A nanobody against a putative modified peptide from Xanthomonas

The starting design is a nanobody that lies against a largely helical surface of its target, a putative modified peptide from Xanthomonas campestris pv. translucens. Every structure here is predicted, and every change in binding is a computer model's judgement of a predicted interface, not a measurement.

Target: MNTARHDPLPADIADRLLELLSTDDAFRASFQENPVAALASLGYKPADQALAADPKPPKQGAPFYCMTSQQLASKEEIAKARKELVSHLTVDGNHHVIFAFEAGKVASTVSLK

Starting nanobody: QVQLVESGGGSVQAGGSLRLSCAASGSIFRIFYMGWYRQAPGKQRELVAAIFSNGHTVYADFVKGRFTISRDNAKNTVYLQMNSLKPEDTAVYYCKALVSLSSSTPRLYDYWGQGTQVTVSS

Modelled complex:
Amino acid sequence: MNTARHDPLPADIADRLLELLSTDDAFRASFQENPVAALASLGYKPADQALAADPKPPKQGAPFYCMTSQQLASKEEIAKARKELVSHLTVDGNHHVIFAFEAGKVASTVSLK
Amino acid sequence: QVQLVESGGGSVQAGGSLRLSCAASGSIFRIFYMGWYRQAPGKQRELVAAIFSNGHTVYADFVKGRFTISRDNAKNTVYLQMNSLKPEDTAVYYCKALVSLSSSTPRLYDYWGQGTQVTVSS
């Protein structure tokens, strides 16, 4: 079972992230390619630090691994699950959630306990 | 208001090169990213490349290393160097900027250029 831990995002960062993932093709491409780089572009300092340490997309065990996807969920799927995603992203220390942004799996993933 | 002015389009033979430029002007607090989209007749507008304020770049898969996006921060200008052009690259190329207009609001606004025609003949 692949579980990933992440630090909680500040609410303003989570809100901007989800707005862009549900609306903006360039940001979505950046996020799918490397979620750390995309978060750094929002001004999230821990992502800046992680990107400086390793510019490659995160692998298992690395910070932000749970945000990677093989196919990024659609704008509609993310918008539909936005409240659940905000809660998931801003809550401390969750070892039960993996790949919250994978297409077709957002709602089921953010409901795991 | 914000204006985007594109230049550099034109006609070339397959295998040729073009360099597109886009300068942003107006009342901008921050540019989040600038980039290029294209639209061929009968097709939807599609992302080509973008460069974010932190220097991160993204490219559509069809670019396949043939195009390079870059910027000049002093001029709020982005460039698209297009090499090894193919007839299927024929399209109107649009500059896009995602910006904030004020430090007091988190809202980001889309601005688009007028488009510049790129035509690649065999």
């Amino acid at each position: 079972m692949n579980t990933a831990r992440h630090d909680p995002l500040p609410a303003d960062i989570a809100d901007r992230l989800l707005e862009l993932l549900s609306t903006d093709d360039a940001f979505r491409a950046s996020f799918q390619e490397n979620p750390v780089a995309a978060l750094a572009s929002l001004g999230y300092k821990p992502a800046d630090q992680a990107l400086a340490a390793d510019p490659k997309p995160p692998k298992q065990g690395a910070p932000f691994y749970c945000m990677t996807s093989q196919q990024l969920a659609s704008k509609e799927e993310i918008a539909k699950a936005r409240k659940e995603l905000v809660s998931h992203l801003t809550v401390d220390g969750n070892h039960h959630v993996i790949f919250a942004f994978e297409a077709g799996k957002v709602a089921s993933t953010v409901s795991l306990k | 208001q914000v204006q985007l002015v594109e230049s550099g389009g034109g006609s070339v033979q397959a295998g040729g090169s073009l360099r597109l430029s886009c300068a942003a002007s107006g009342s901008i607090f921050r540019i989040f990213y600038m980039g290029w989209y294209r639209q061929a007749p009968g097709k939807q507008r599609e992302l080509v490349a973008a460069i974010f304020s932190n220097g991160h770049t993204v490219y559509a898969d069809f670019v396949k290393g043939r195009f390079t996006i870059s910027r000049d921060n002093a001029k709020n200008t982005v460039y698209l160097q297009m090499n090894s052009l193919k007839p299927e690259d024929t399209a109107v190329y649009y500059c896009k900027a995602l910006v904030s207009l004020s430090s007091s609001t988190p809202r980001l606004y889309d601005y688009w250029g007028q488009g510049t025609q790129v035509t690649v003949s065999s």

Residues are numbered sequentially along each chain, not by an antibody scheme. The binder's CDR1 lays F32 against target L20, F27, S41 and L42, while its Y33 hydrogen bonds to target D24. From CDR2, F52, N54, H56 and V58 cover the target between A26 and S41, and framework L47 rests on target D25 and A26. In CDR3, K96 forms a salt bridge with target D24, D110 sits near that same acid, and the backbone of P106 hydrogen bonds to target R16. Each step makes substitutions in the baseline, the best binder so far, and is compared with it.

The first step, H56Y+V58F in CDR2, reduces predicted binding. H56 hydrogen bonds to target S30, whereas tyrosine bonds to target E33 instead, and phenylalanine at 58 keeps target A29 but trades S30 for E33. Binder F32 also loses target L20, F27 and S41. The larger rings may shift the binder, though neither can be blamed alone.

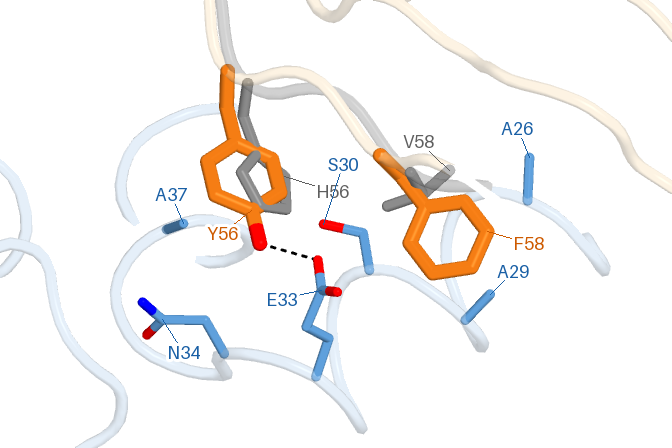
H56Y+V58F near target A29, S30, E33 and N34, with old side chains gray, new ones orange and target residues blue. Throughout, dashed lines are the polar contacts of just the one model drawn; the text follows the consensus of the predictions, so the two can differ.

F32I+T57V, in CDR1 and CDR2, is predicted to strengthen binding. Of the phenylalanine's partners, isoleucine retains only target S41, but binder L98 now meets target L20. Position 57 only grazes target E33 as either threonine or valine. A smaller residue at 32 may let CDR3 settle closer, although the pair's effects cannot be separated. Both substitutions enter the baseline.

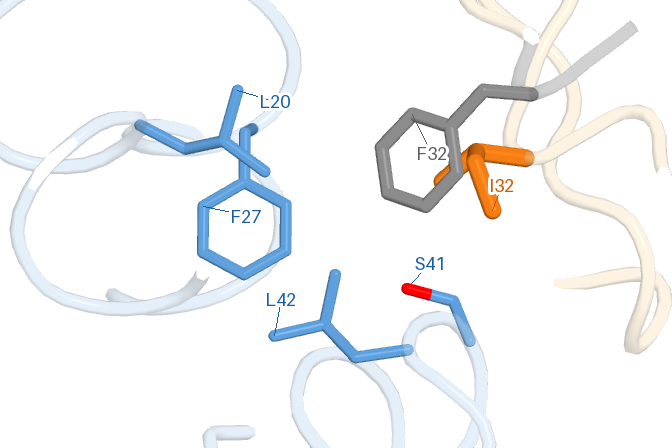
F32I beside target L20, F27, S41 and L42.

With A50L in CDR2, the binder is far less likely to bind, by the model. The alanine lightly touches target A26, and the leucine variant cannot be placed reliably on the target. Binder Y33, L47 and F52 already surround A26, so there is probably no room for a longer side chain.

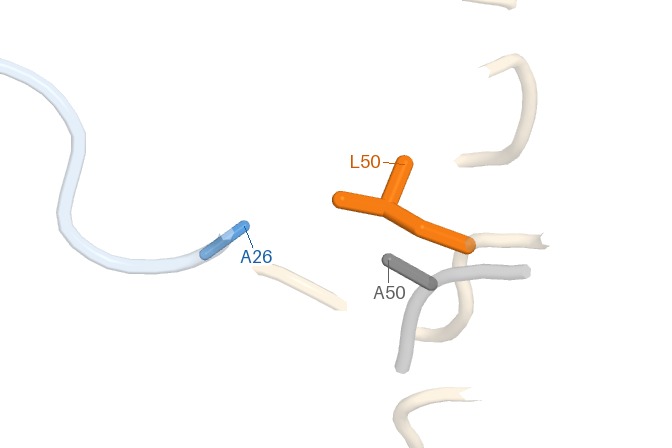
A50L next to target A26.

Y33R in CDR1 ranks far worse. Tyrosine lays its ring against target D24 and A26 while hydrogen bonding to D24, and with arginine the model finds no dependable arrangement of the complex. A positive charge might seem a natural partner for aspartate, but binder K96 already provides one, and a flexible chain probably cannot stand in for the ring.

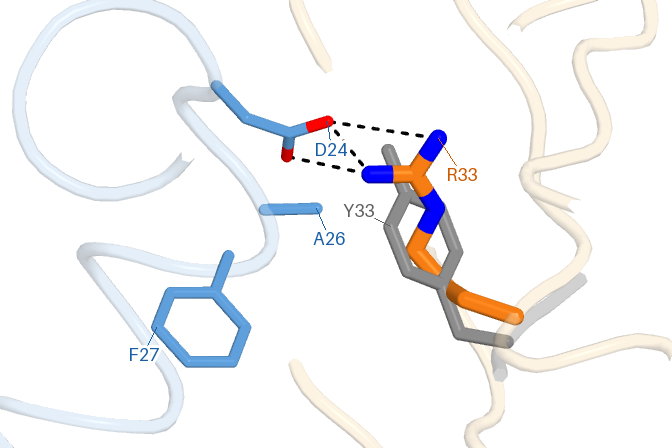
Y33R with target D24, A26 and F27.

K96Y in CDR3 is expected to reduce affinity sharply. It removes the salt bridge to target D24, and the binder's placement becomes uncertain. The lysine plausibly also offsets the repulsion between D24 and binder D110, which a neutral, bulky tyrosine cannot do.

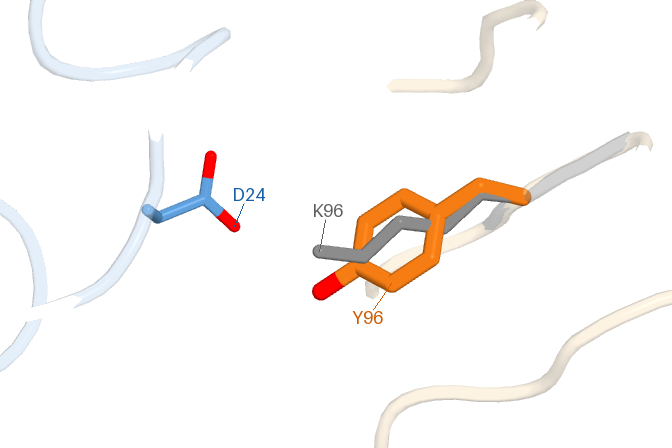
K96Y near target D24, with the variant laid onto the earlier design's pose.

Back in CDR1, Y33L greatly reduces predicted binding. Leucine cannot hydrogen bond to target D24 and only brushes D24 and A26. Binder F52 gains target S41, but binder I32 loses it, and framework Y37 loses a hydrogen bond to the target's A26 backbone. Hydrophobicity alone appears insufficient where tyrosine offers both a flat face and a hydroxyl.

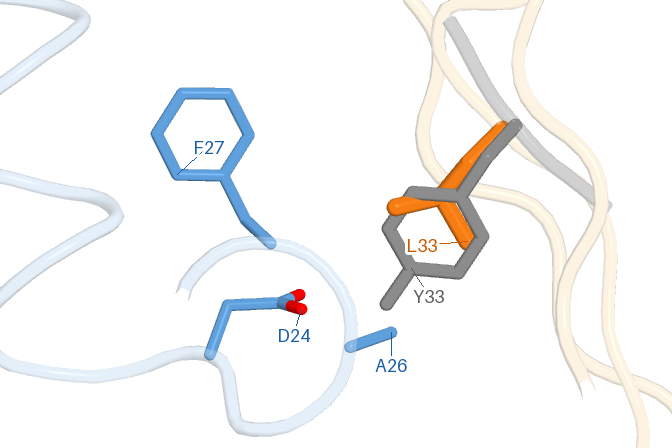
Y33L with target D24, A26 and F27.

Y33K+P106S, in CDR1 and CDR3, also ranks far worse. The tyrosine's contacts with target D24 and A26 are given up, and no trustworthy complex emerges. P106 only skims target D12 and R16 in this comparison. The serine may contribute, but the other replacements of Y33 suggest that losing the tyrosine is enough.

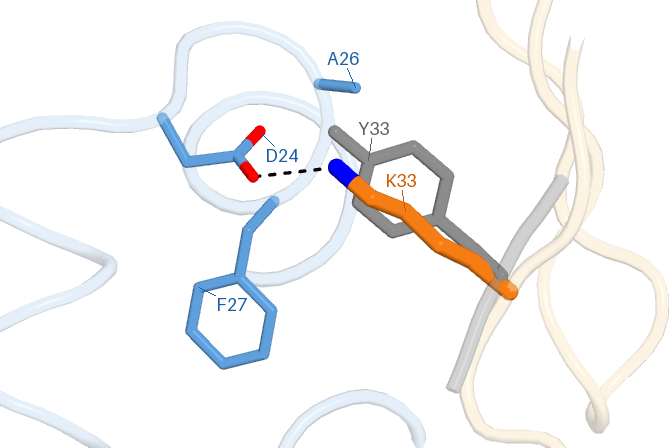
Y33K with target D24, A26 and F27.

L98E in CDR3 is predicted to weaken binding. The leucine rests against target L20, a hydrophobic partner poorly suited to a carboxylate. The variant adopts a different pose, in which the glutamate forms a salt bridge with target K56. That ion pair belongs to another arrangement, so it is no simple addition to the existing interface.

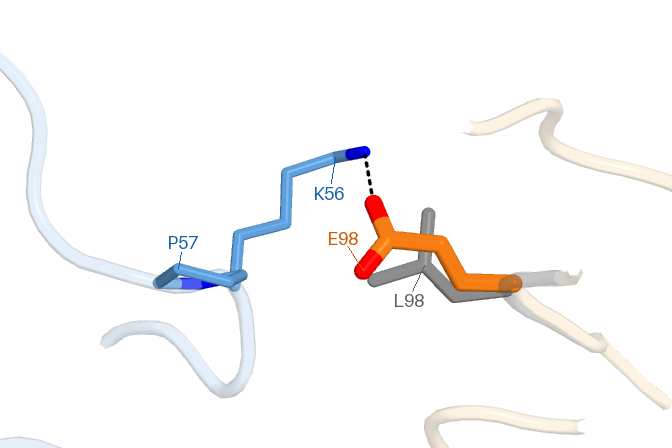
L98E near target K56 and P57, with the old binder laid onto the new pose.

After N54H+V58D in CDR2, predicted binding is much reduced. Histidine keeps the asparagine's contact with target L51 but not its hydrogen bond to the target's A37 backbone, and aspartate keeps target A29 but not S30. Binder H56 loses its bond to target S30 and its contact with A37, and binder Y37 loses its bond to target A26. Fresh contacts, from binder I32 to target L42 and binder H56 to target E33, do not compensate. Either a ring at 54 or a charge on the small surface under 58 could be responsible.

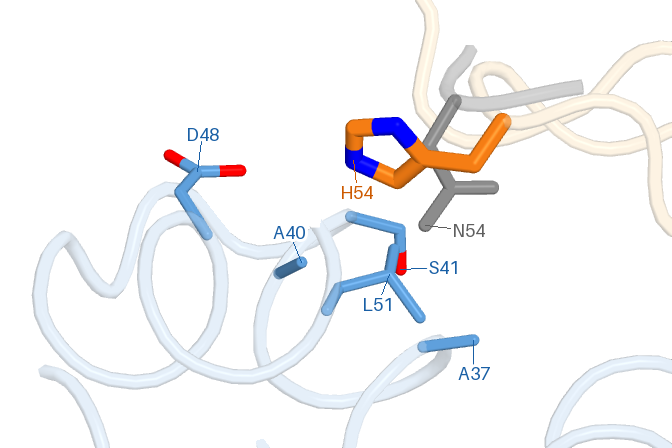
N54H among target A37, A40, S41 and L51.

N54V on its own is expected to enhance affinity. Valine also gives up the hydrogen bond to the target's A37 backbone, but it nestles among target A37, A40, S41 and L51. Binder F52 gains target S41, and binder H56 gains target E33. This mostly nonpolar patch seems to value close fit above the lost bond, and V54 joins the baseline.

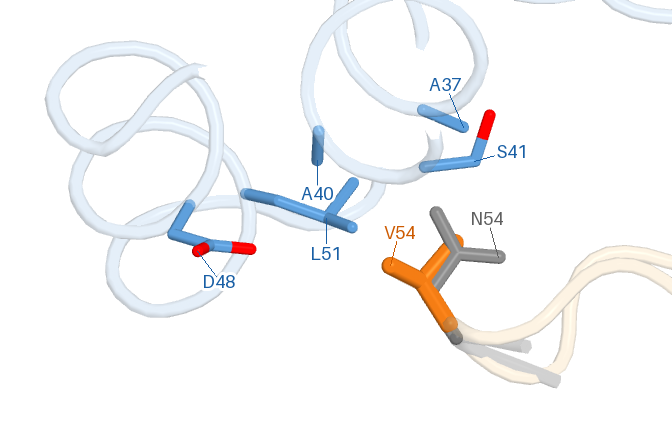
N54V among target A37, A40, S41 and L51.

F52I+V57M in CDR2 leaves the binder less likely to bind, by the model. The phenylalanine spans target A26, F27, S30 and S41, of which isoleucine reaches only S30. Methionine at 57 stays at the fringe of target E33, as valine does. The lost aromatic surface is the likelier cause, though it is not tested alone.

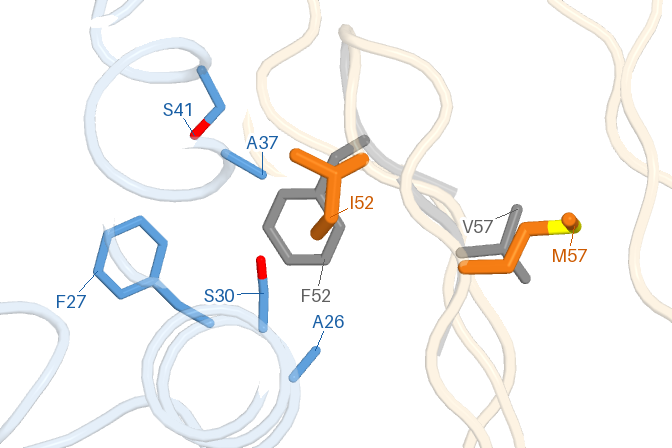
F52I+V57M, shown with target A26, F27, S30 and S41.

Y33R+V58G, in CDR1 and CDR2, is predicted to weaken binding severely. It removes both the tyrosine's hold on target D24 and A26 and the valine's cover of target A29 and S30, and the model cannot settle the binder's position. Since Y33R alone has a similar effect, this says little about glycine at 58.

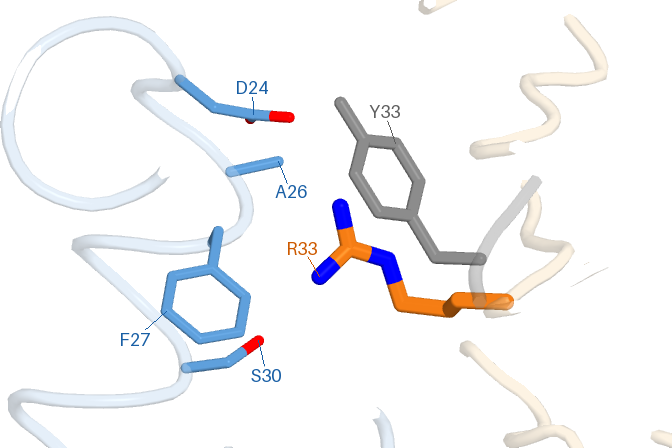
Y33R with target D24, A26, F27 and S30.

With P106L in CDR3, predicted binding is essentially unchanged. The hydrogen bond to target R16 survives, as it uses the binder's backbone, and leucine adds a contact with target D12. A nonpolar chain probably gains little against this charged surface, and the baseline keeps proline.

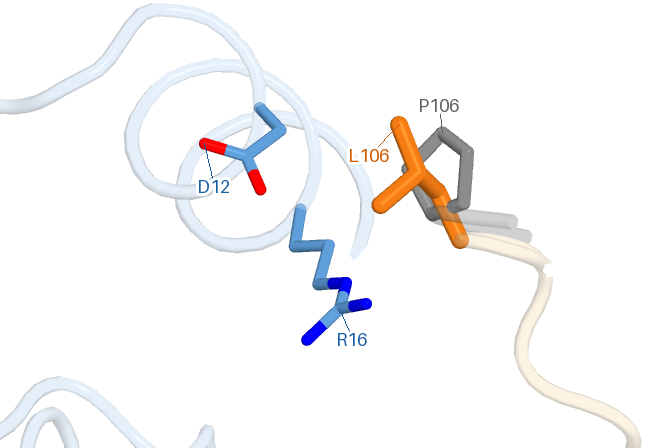
P106L beside target D12 and R16.

R30S in the binder's CDR1 ranks about the same. The arginine is only marginally in touch with target S41 and G43, and serine has no consistent partner. The position appears peripheral, and arginine stays.

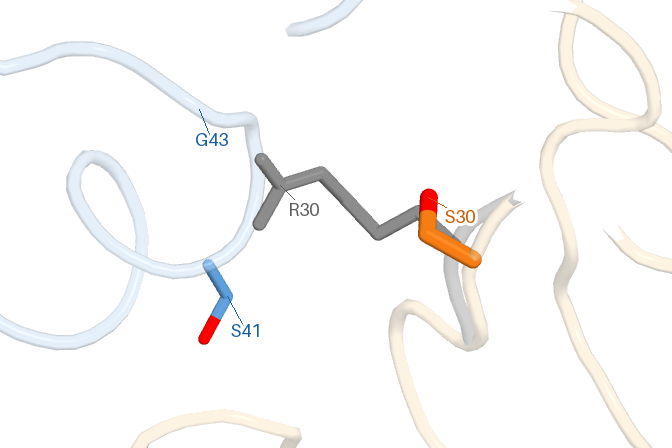
Binder R30S near target S41 and G43.

I32Q+P106D, in CDR1 and CDR3, is expected to reduce affinity. Glutamine exchanges the isoleucine's firm contact with target S41 for glancing ones with S41 and L42. Aspartate preserves the backbone bond to target R16 but puts a negative charge against target D12. Looser packing and charge repulsion are both plausible costs, and their shares are unknown.

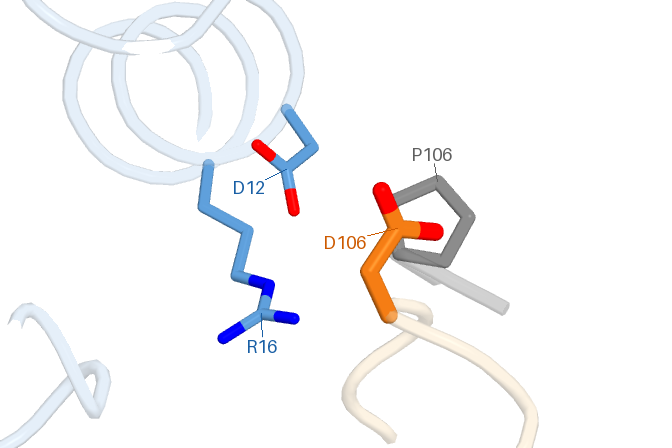
P106D beside target D12 and R16.

V54T in CDR2 leaves predicted binding about unchanged. Threonine keeps target A40, S41 and L51, losing only A37. It has nearly the shape of valine, which suggests that a compact branched side chain matters more here than strict hydrophobicity. The baseline retains valine.

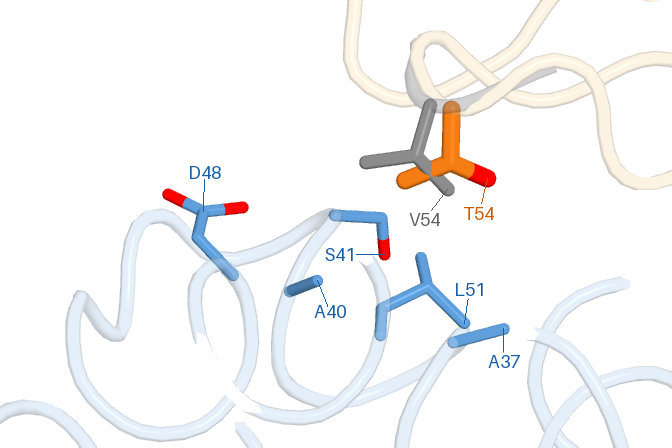
V54T among target A37, A40, S41 and L51.

The best design overall carries F32I+N54V+T57V. It ranks better than the starting design, and the model is confident in its interface.

Final nanobody: QVQLVESGGGSVQAGGSLRLSCAASGSIFRIIYMGWYRQAPGKQRELVAAIFSVGHVVYADFVKGRFTISRDNAKNTVYLQMNSLKPEDTAVYYCKALVSLSSSTPRLYDYWGQGTQVTVSS

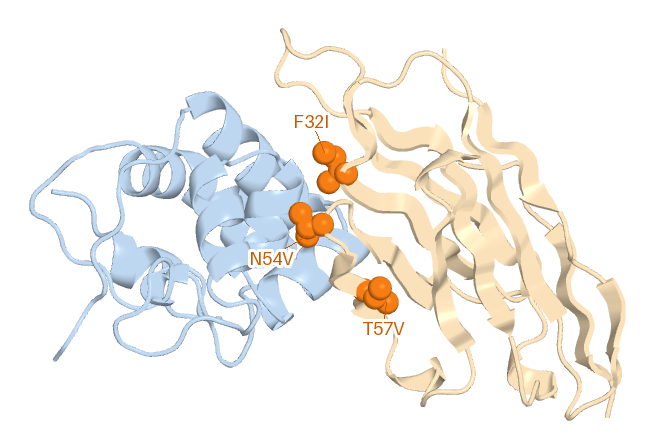
The final complex, with the target pale blue, the binder pale orange and the side chains that differ from the start as orange spheres.

The predictions favor a binder anchored around target D24 and A26, with tyrosine at 33 for its ring and hydrogen bond, lysine at 96 for the salt bridge, and a small alanine at 50. Along the neighboring helices they favor a compact branched residue at 54, valine or threonine, and leucine at 98 against target L20. On the evidence of paired substitutions, they also favor isoleucine at 32, an aromatic ring at 52, histidine at 56 and valine at 58. Binder position 30 tolerates serine, and 106, which bonds through its backbone, tolerates leucine. The model disfavors trading Y33 for a basic or aliphatic residue, removing the charge at 96, adding bulk at 50 or at 56 and 58 together, and placing an acid at 98. Acids at 58 and 106 are suspect too, though each appears only alongside another substitution.